User: The target is the bacterial molybdopterin synthase catalytic subunit: MKVRLVRGPIDVAEMRARALSPNDGAVSVFEGAVRAEGDPDPIVALEYSAYEEMAIREMEKIREEALGRFAASDVLLVHRLGRLEVGEVSVAVVVAAPHRDAAFAACRFAIDELKAKAPIWKKEIRRGGGGAWVEPVEGA

The starting nanobody, numbered sequentially along its chain: QVQLQESGGGLVQAGGSLRLSCAASGNVSSIVVTGWYRQAPGKEREFVAAISRRGRTYYADSVKGRFTISRDNAKNTVYLQMNSLKPEDTAVYYCASNPGEYWGQGTQVTVSS

Predicted structure:
């Protein structure tokens, strides 16, 4: 599958291997990782949830648009759901293309659109044990 | 805590319209998304529509083009406008805020042929 929601670790190496074809000269990879934000009450974990059917549909639309707008050969999107600790990868985008300009551009487009449009939310879990849902922040 | 109260359900003839309301109270600033689900007798609860705090909307294929979700921030209320209703839209409609966190008690919608 080119677009997936998973509840375990994302296998980015597998995604990269599936994306490349003999005609591709570039691969661009974006990985979003959980970071410890929030001094003095830092985030220790995130919980990701989604309207899963709608998330897959939005991610498929993003993939199709990226392929239609850029000279990319393939675009793979995987988002992890559930509880993630600081340092774990929550989202991966892999783009294969004949040339690097399309690989970078399609990869940037795909992650920006995913964060803006996909019905995927995160709940910030802080050292104190409380949690708050947040809307996705662009460019984060 | 957030409290959700649905209203606007009822009996309507096929082809008719209803508008459901979901009024939120309590810690409403914690709400990032509000959605509607429905459950017909003997069936699993299914997603209908949702609207995010930023105003982006999502619809199940079975209702796209017939239902419209909207929000009035001054009233902390989310609406579901249901047009061109069909007997298969008959269900209890539930309002929910944040993924799985808060649920209303439900409002019955019955569409007669």
């Amino acid at each position: 599958m080119k677009v997936r929601l998973v509840r375990g670790p994302i296998d980015v190496a597998e995604m990269r291997a599936r994306a490349l074809s003999p005609n591709d000269g570039a691969v661009s990879v974006f990985e979003g990782a959980v970071r410890a934000e929030g001094d003095p009450d830092p985030i220790v974990a995130l919980e990701y949830s989604a309207y899963e059917e709608m998330a897959i549909r939005e991610m498929e639309k993003i993939r199709e648009e990226a392929l239609g707008r850029f000279a990319a050969s393939d675009v793979l999107l995987v988002h992890r759901l559930g509880r993630l600790e600081v340092g774990e990868v929550s989202v991966a985008v892999v783009v294969a293309a004949p040339h690097r300009d399309a690989a970078f551009a399609a990869c940037r487009f795909a992650i920006d659109e995913l964060k803006a449009k996909a019905p995927i939310w995160k709940k910030e879990i802080r050292r104190g044990g409380g949690g708050a849902w947040v809307e996705p922040v662009e460019g984060a | 805590q957030v409290q959700l109260q649905e209203s606007g359900g009822g009996l309507v003839q096929a082809g008719g319209s209803l508008r459901l309301s979901c009024a939120a109270s309590g810690n409403v600033s914690s709400i990032v998304v509000t959605g509607w689900y429905r459950q017909a007798p003997g069936k699993e609860r299914e997603f209908v529509a949702a609207i995010s705090r930023r105003g982006r909307t999502y619809y199940a294929d079975s209702v796209k083009g017939r239902f419209t979700i909207s929000r009035d921030n001054a009233k902390n209320t989310v609406y579901l406008q249901m047009n061109s209703l069909k007997p298969e839209d008959t269900a209890v409609y539930y309002c929910a805020s944040n993924p799985g966190e808060y649920w209303g008690q439900g409002t019955q919608v019955t569409v007669s042929s």

Reply: Every structure and binding effect discussed here is computed, not measured.

User: Would you keep or drop a variant combining p.Gly35Tyr, p.Tyr58Leu and p.Tyr59Leu?

Reply: Drop it; predicted binding suffers badly. In the starting design, CDR1's Gly35 grazes target Tyr51. In CDR2, Tyr58 lies against target Met54, Pro119 and Trp121 and hydrogen-bonds to the Lys117 backbone, while Tyr59 skims Met54 and Arg57. The variant cannot be placed reliably, and no single substitution can be blamed.

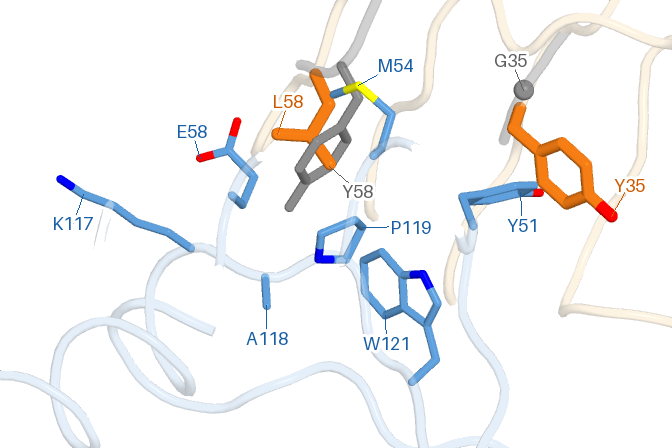
p.Tyr58Leu and p.Gly35Tyr near target Tyr51, Met54, Lys117 and Trp121, with old side chains gray, new ones orange and target residues blue. These views use one predicted model apiece and draw its polar contacts as dashes; the text goes by what most predictions agree on, which may be fewer bonds.

User: How does p.Ser52Lys rank against the starting template?

Reply: Far below it in predicted binding. Ser52, in CDR2, lightly touches target Trp121 and Glu135. Lysine could in principle pair with that glutamate, but no dependable complex emerges, suggesting this spot tolerates larger side chains poorly.

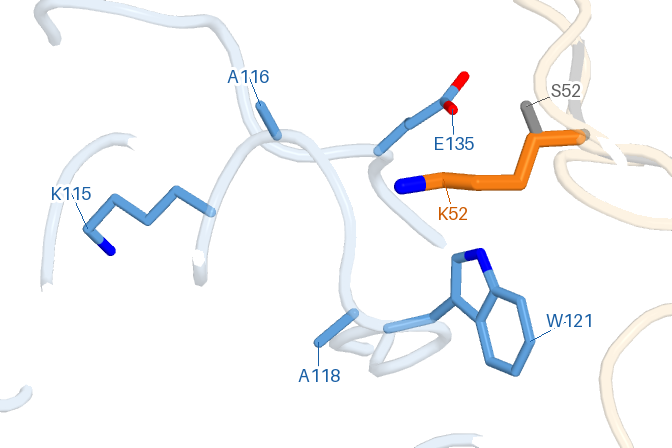
p.Ser52Lys beside target Trp121 and Glu135.

User: Are p.Arg53Asp, p.Arg54His and p.Glu101Asp together bad news?

Reply: Yes, predicted binding weakens. Asp53 gains a backbone hydrogen bond to target Glu135 but brings a like charge close to it. His54 still touches Glu135, without Arg54's backbone bond. In CDR3, the shorter Asp101 keeps a hydrogen bond to target Trp133 but loses the salt bridge to Lys123. Poorer charge pairing may explain the combined loss.

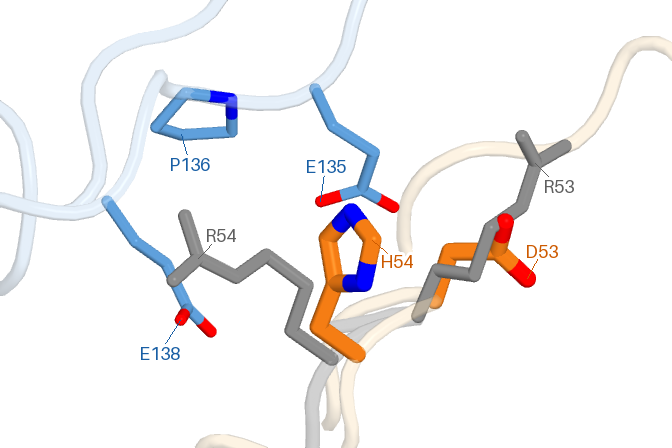
p.Arg54His and p.Arg53Asp near target Glu135 and Pro136.

User: With p.Pro99Asn swapped in, does the binder hold on differently?

Reply: Yes, it loses some hold in the prediction. CDR3's Pro99 rests against target Ser49, Trp121 and Trp133; asparagine keeps only Ser49. New hydrogen bonds from CDR2 apparently cannot make up for leaving the tryptophans.

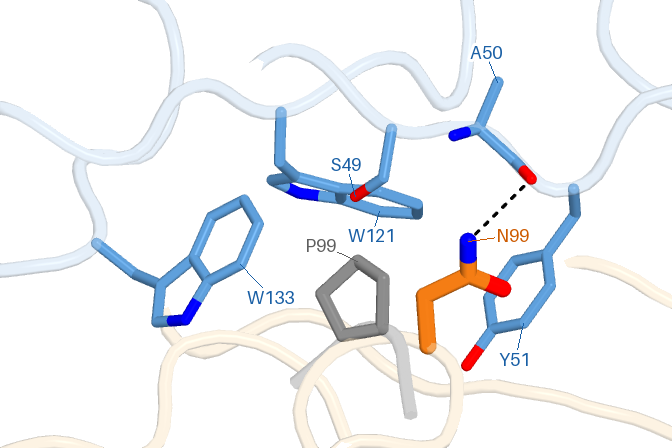
p.Pro99Asn among target Ser49, Trp121 and Trp133.

User: Keep or drop p.Gly35Thr?

Reply: Keep it; predicted binding improves, making this the new template. Where glycine hardly reaches target Tyr51, threonine presses against it and forms a hydrogen bond. Binder Ser52 also gains a bond to target Glu135, although binder Tyr37 and Ala50 loosen from Tyr51, and Pro99 from Trp121. A compact side chain with a hydroxyl seems well matched to the tyrosine.

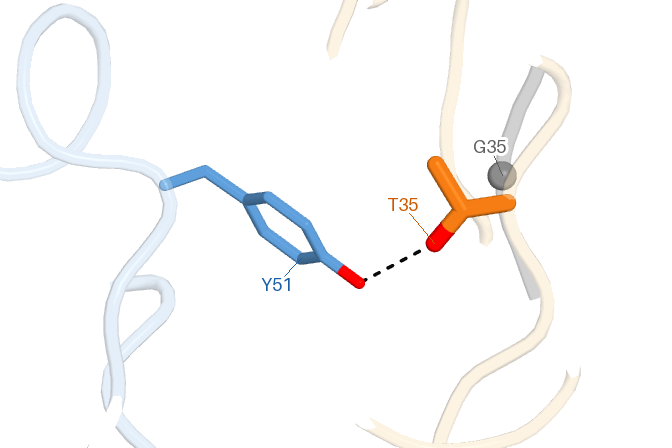
p.Gly35Thr next to target Tyr51.

User: Where does p.Val32Tyr rank against the Thr35 template?

Reply: Far lower, by prediction. Val32, in CDR1, nestles among target Trp121, Trp133, Val134 and Glu135. Tyrosine leaves the binding mode uncertain, probably because its ring is too large for that space.

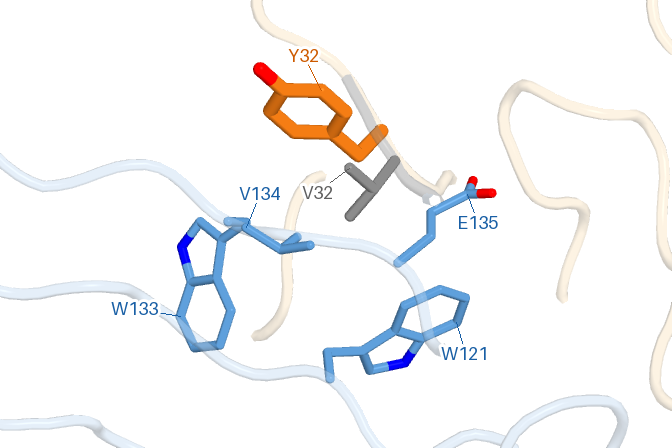
p.Val32Tyr amid target Trp121, Trp133, Val134 and Glu135.

User: Is p.Arg54Trp bad news?

Reply: Yes, computed binding falls sharply. In this template, Arg54 forms a salt bridge with target Glu135 and a hydrogen bond to the Pro136 backbone. Tryptophan yields no trustworthy placement. Its rigid, uncharged ring is presumably a poor replacement beside this acidic loop.

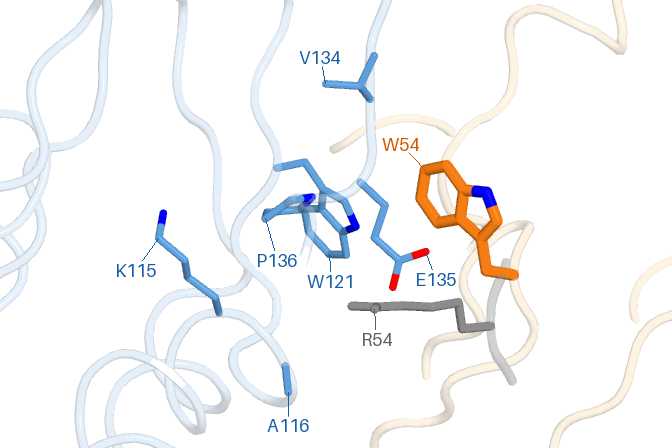
p.Arg54Trp near target Glu135 and Pro136.

User: Does p.Ala50Thr change the binder's grip?

Reply: Yes, the modelled grip weakens. Threonine turns this CDR2 position's faint touch on target Tyr51 into firm contact, and binder Tyr58 gains target Glu58, but binder Val32 loses target Trp121. The added bulk may improve local packing at CDR1's expense.

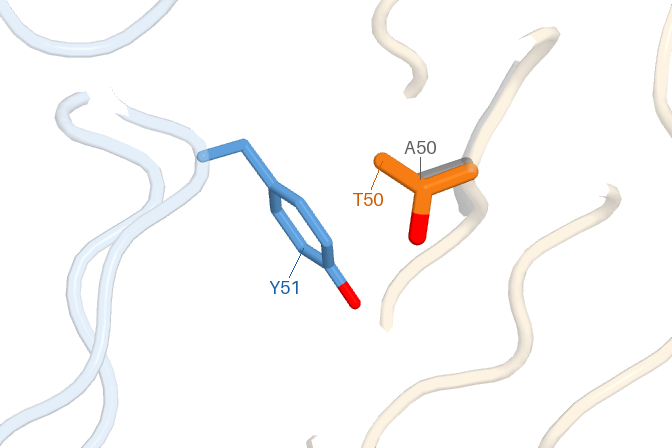
p.Ala50Thr beside target Tyr51.

User: Would you keep p.Asn98Asp?

Reply: Drop it; predicted binding suffers greatly. Asn98, in CDR3, lies against target Trp133. Aspartate has nearly the same shape, yet the binder finds no convincing position. A negative charge beside the indole ring may be costly to shield from water.

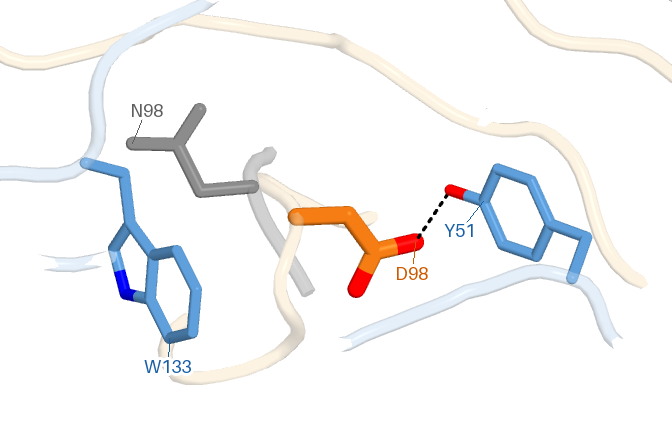
p.Asn98Asp near target Tyr51 and Trp133.

User: How does p.Pro99Glu compare with the template?

Reply: It ranks far below in predicted binding. Proline here contacts target Ser49 and Trp133. Glutamate hydrogen-bonds to Ser49 and reaches Tyr51 and Trp121, but leaves Trp133. Despite the new contacts, a carboxylate among aromatic rings probably pays heavily for shedding water.

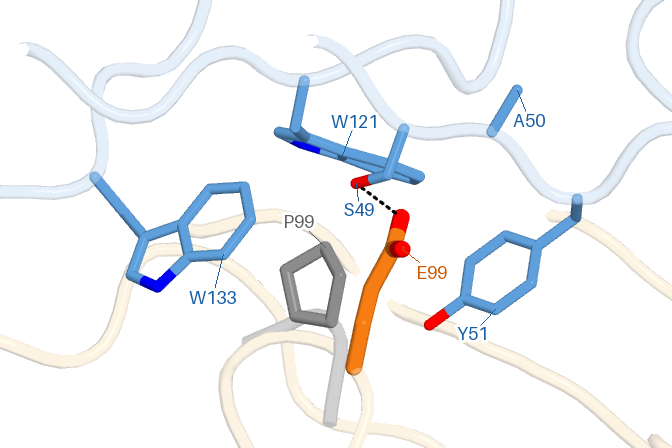
p.Pro99Glu among target Ser49, Tyr51, Trp121 and Trp133.

User: Is combining p.Tyr58Leu, p.Tyr59Ser and p.Asn98Tyr bad news?

Reply: Yes, the predicted loss is large, and the binder shifts on the target. Leu58 gives up tyrosine's contact with target Pro119 and its hydrogen bond to the Lys117 backbone, lying instead against Tyr51, Glu53, Met54 and Arg57. Ser59 has no lasting contact, and Tyr98 trades target Trp133 for Tyr51 and Trp121. The round cannot separate their effects.

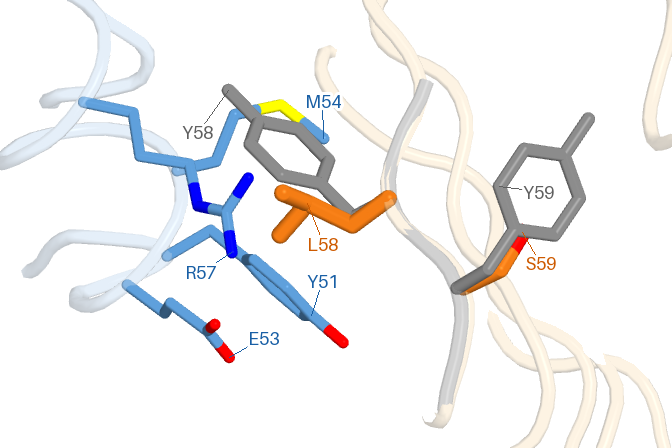
p.Tyr58Leu and p.Tyr59Ser near target Tyr51, Glu53, Met54 and Arg57, with the old binder laid onto the new pose.

User: Does the binder hold on differently with p.Val33Ile?

Reply: Yes, it is expected to hold less well. CDR1's Val33 contacts target Trp121. Isoleucine adds Tyr51, but the neighbouring binder Val32 loses target Glu135. Even one extra carbon may nudge a closely fitted loop.

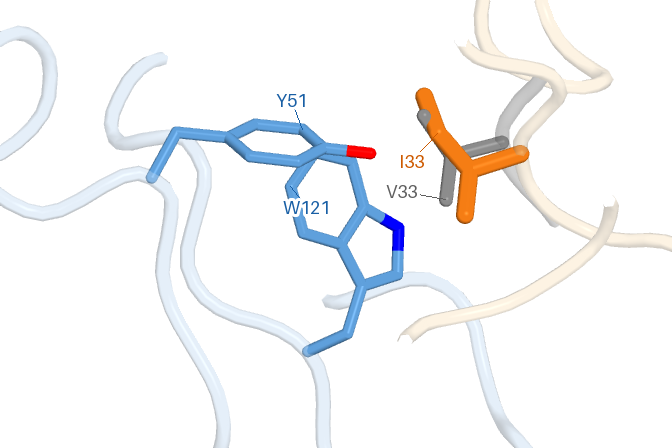
p.Val33Ile beside target Tyr51 and Trp121.

User: Keep or drop p.Val32His with p.Pro99Ile and p.Glu101Met?

Reply: Drop them; predicted binding deteriorates severely, with no reliable arrangement to inspect. The variant replaces Val32 and Pro99, both against target Trp133, and Glu101, which only brushes target Lys123 and Trp133 in this template. A ring at binder position 32 recalls the tyrosine result, but any of the substitutions could contribute.

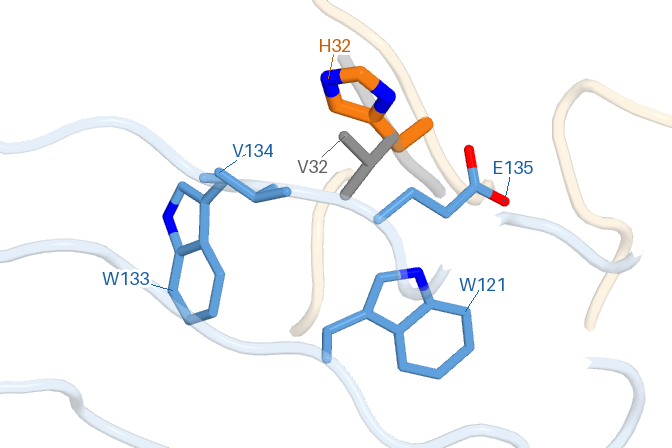
p.Val32His amid target Trp121, Trp133, Val134 and Glu135.

User: How do p.Tyr58Trp, p.Tyr59Asp and p.Pro99Phe together rank against the template?

Reply: Above it in predicted binding, so they join Thr35 in a new template. Trp58 retains tyrosine's contact with target Pro119 and hydrogen bond to the Lys117 backbone, adding Met54, Glu58 and Trp121. Where Tyr59 only grazed the target, Asp59 hydrogen-bonds through its own backbone to Arg57. Phe99 extends proline's contacts with target Ser49 and Trp133 to Ala50, Tyr51 and Trp121. Binder Glu101 regains its salt bridge to target Lys123, while Ser52 loses its bond to Glu135. Broad rings plausibly suit these largely nonpolar surfaces, but the credit belongs to the combination.

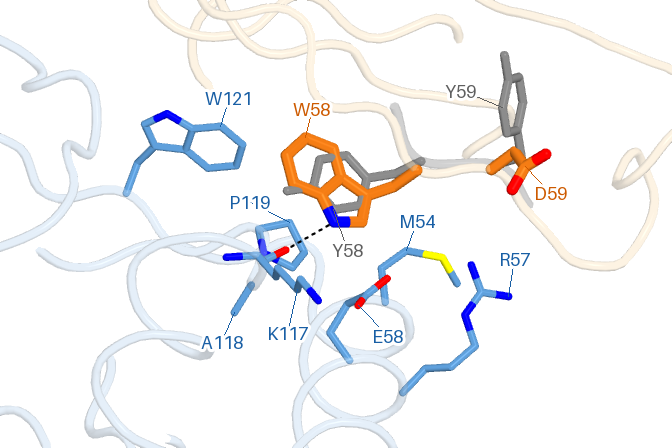
p.Tyr58Trp and p.Tyr59Asp near target Met54, Arg57, Lys117, Pro119 and Trp121.

User: Is p.Ser52Asn bad news for that template?

Reply: Yes, predicted binding drops steeply. Ser52 now sits against target Trp121. Asparagine leaves it to hydrogen-bond with target Glu135, while binder Arg53 and Arg54 both lose contact with that glutamate. As with lysine, the position appears to need something smaller.

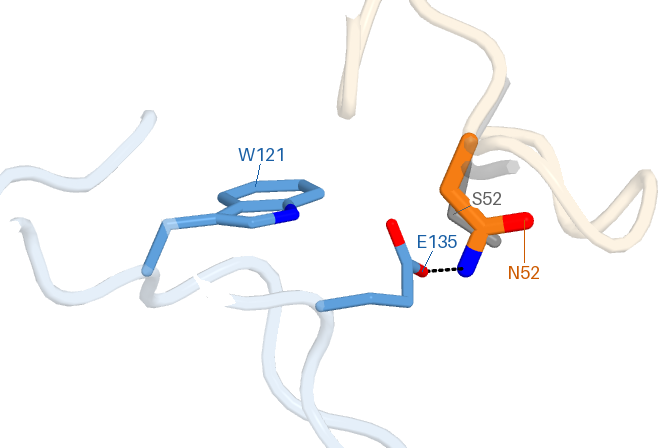
p.Ser52Asn beside target Trp121 and Glu135.

User: Which design is best overall?

Reply: The one carrying p.Gly35Thr, p.Tyr58Trp, p.Tyr59Asp and p.Pro99Phe. Its interface is modelled with confidence, and its predicted binding is far better than the starting design's.

Its sequence: QVQLQESGGGLVQAGGSLRLSCAASGNVSSIVVTTWYRQAPGKEREFVAAISRRGRTWDADSVKGRFTISRDNAKNTVYLQMNSLKPEDTAVYYCASNFGEYWGQGTQVTVSS

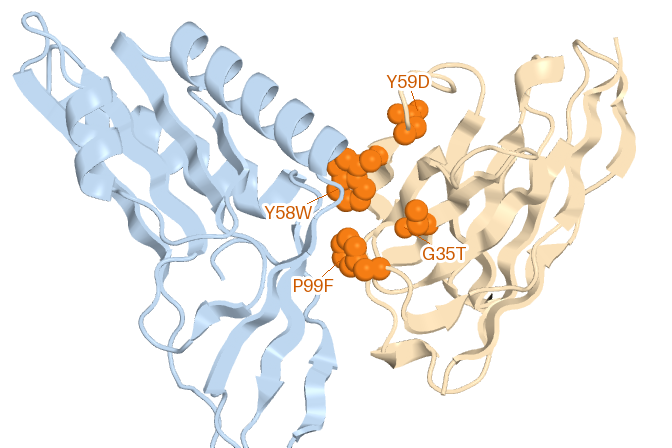
The whole final complex, with the target pale blue, the binder pale orange and side chains that differ from the start as orange spheres.

User: What does this target want from a binder?

Reply: The predictions favor close coverage of the target's aromatic Tyr51, Trp121 and Trp133. On the binder, that means compact valines at 32 and 33, a hydrogen-bonding threonine at 35, small residues at 50 and 52, and neutral asparagine at 98. Phenylalanine at 99 and a large, hydrogen-bonding aromatic at 58 appear to extend the coverage, though they are supported only jointly with Asp59.

Around that core, the predictions favor complementary charges: binder Arg53 and Arg54 by target Glu135, and Glu101 by Lys123. Binder Arg56 and Asp61 also pair with target Glu58 and Arg57, although no round varies them.

They argue against extra bulk at binder positions 32, 33, 50 and 52, tryptophan at 54, negative charge at 98 or 99, and a polar amide at 99. A new contact is no guarantee of better predicted binding, especially when it buries a charge or displaces a neighbour.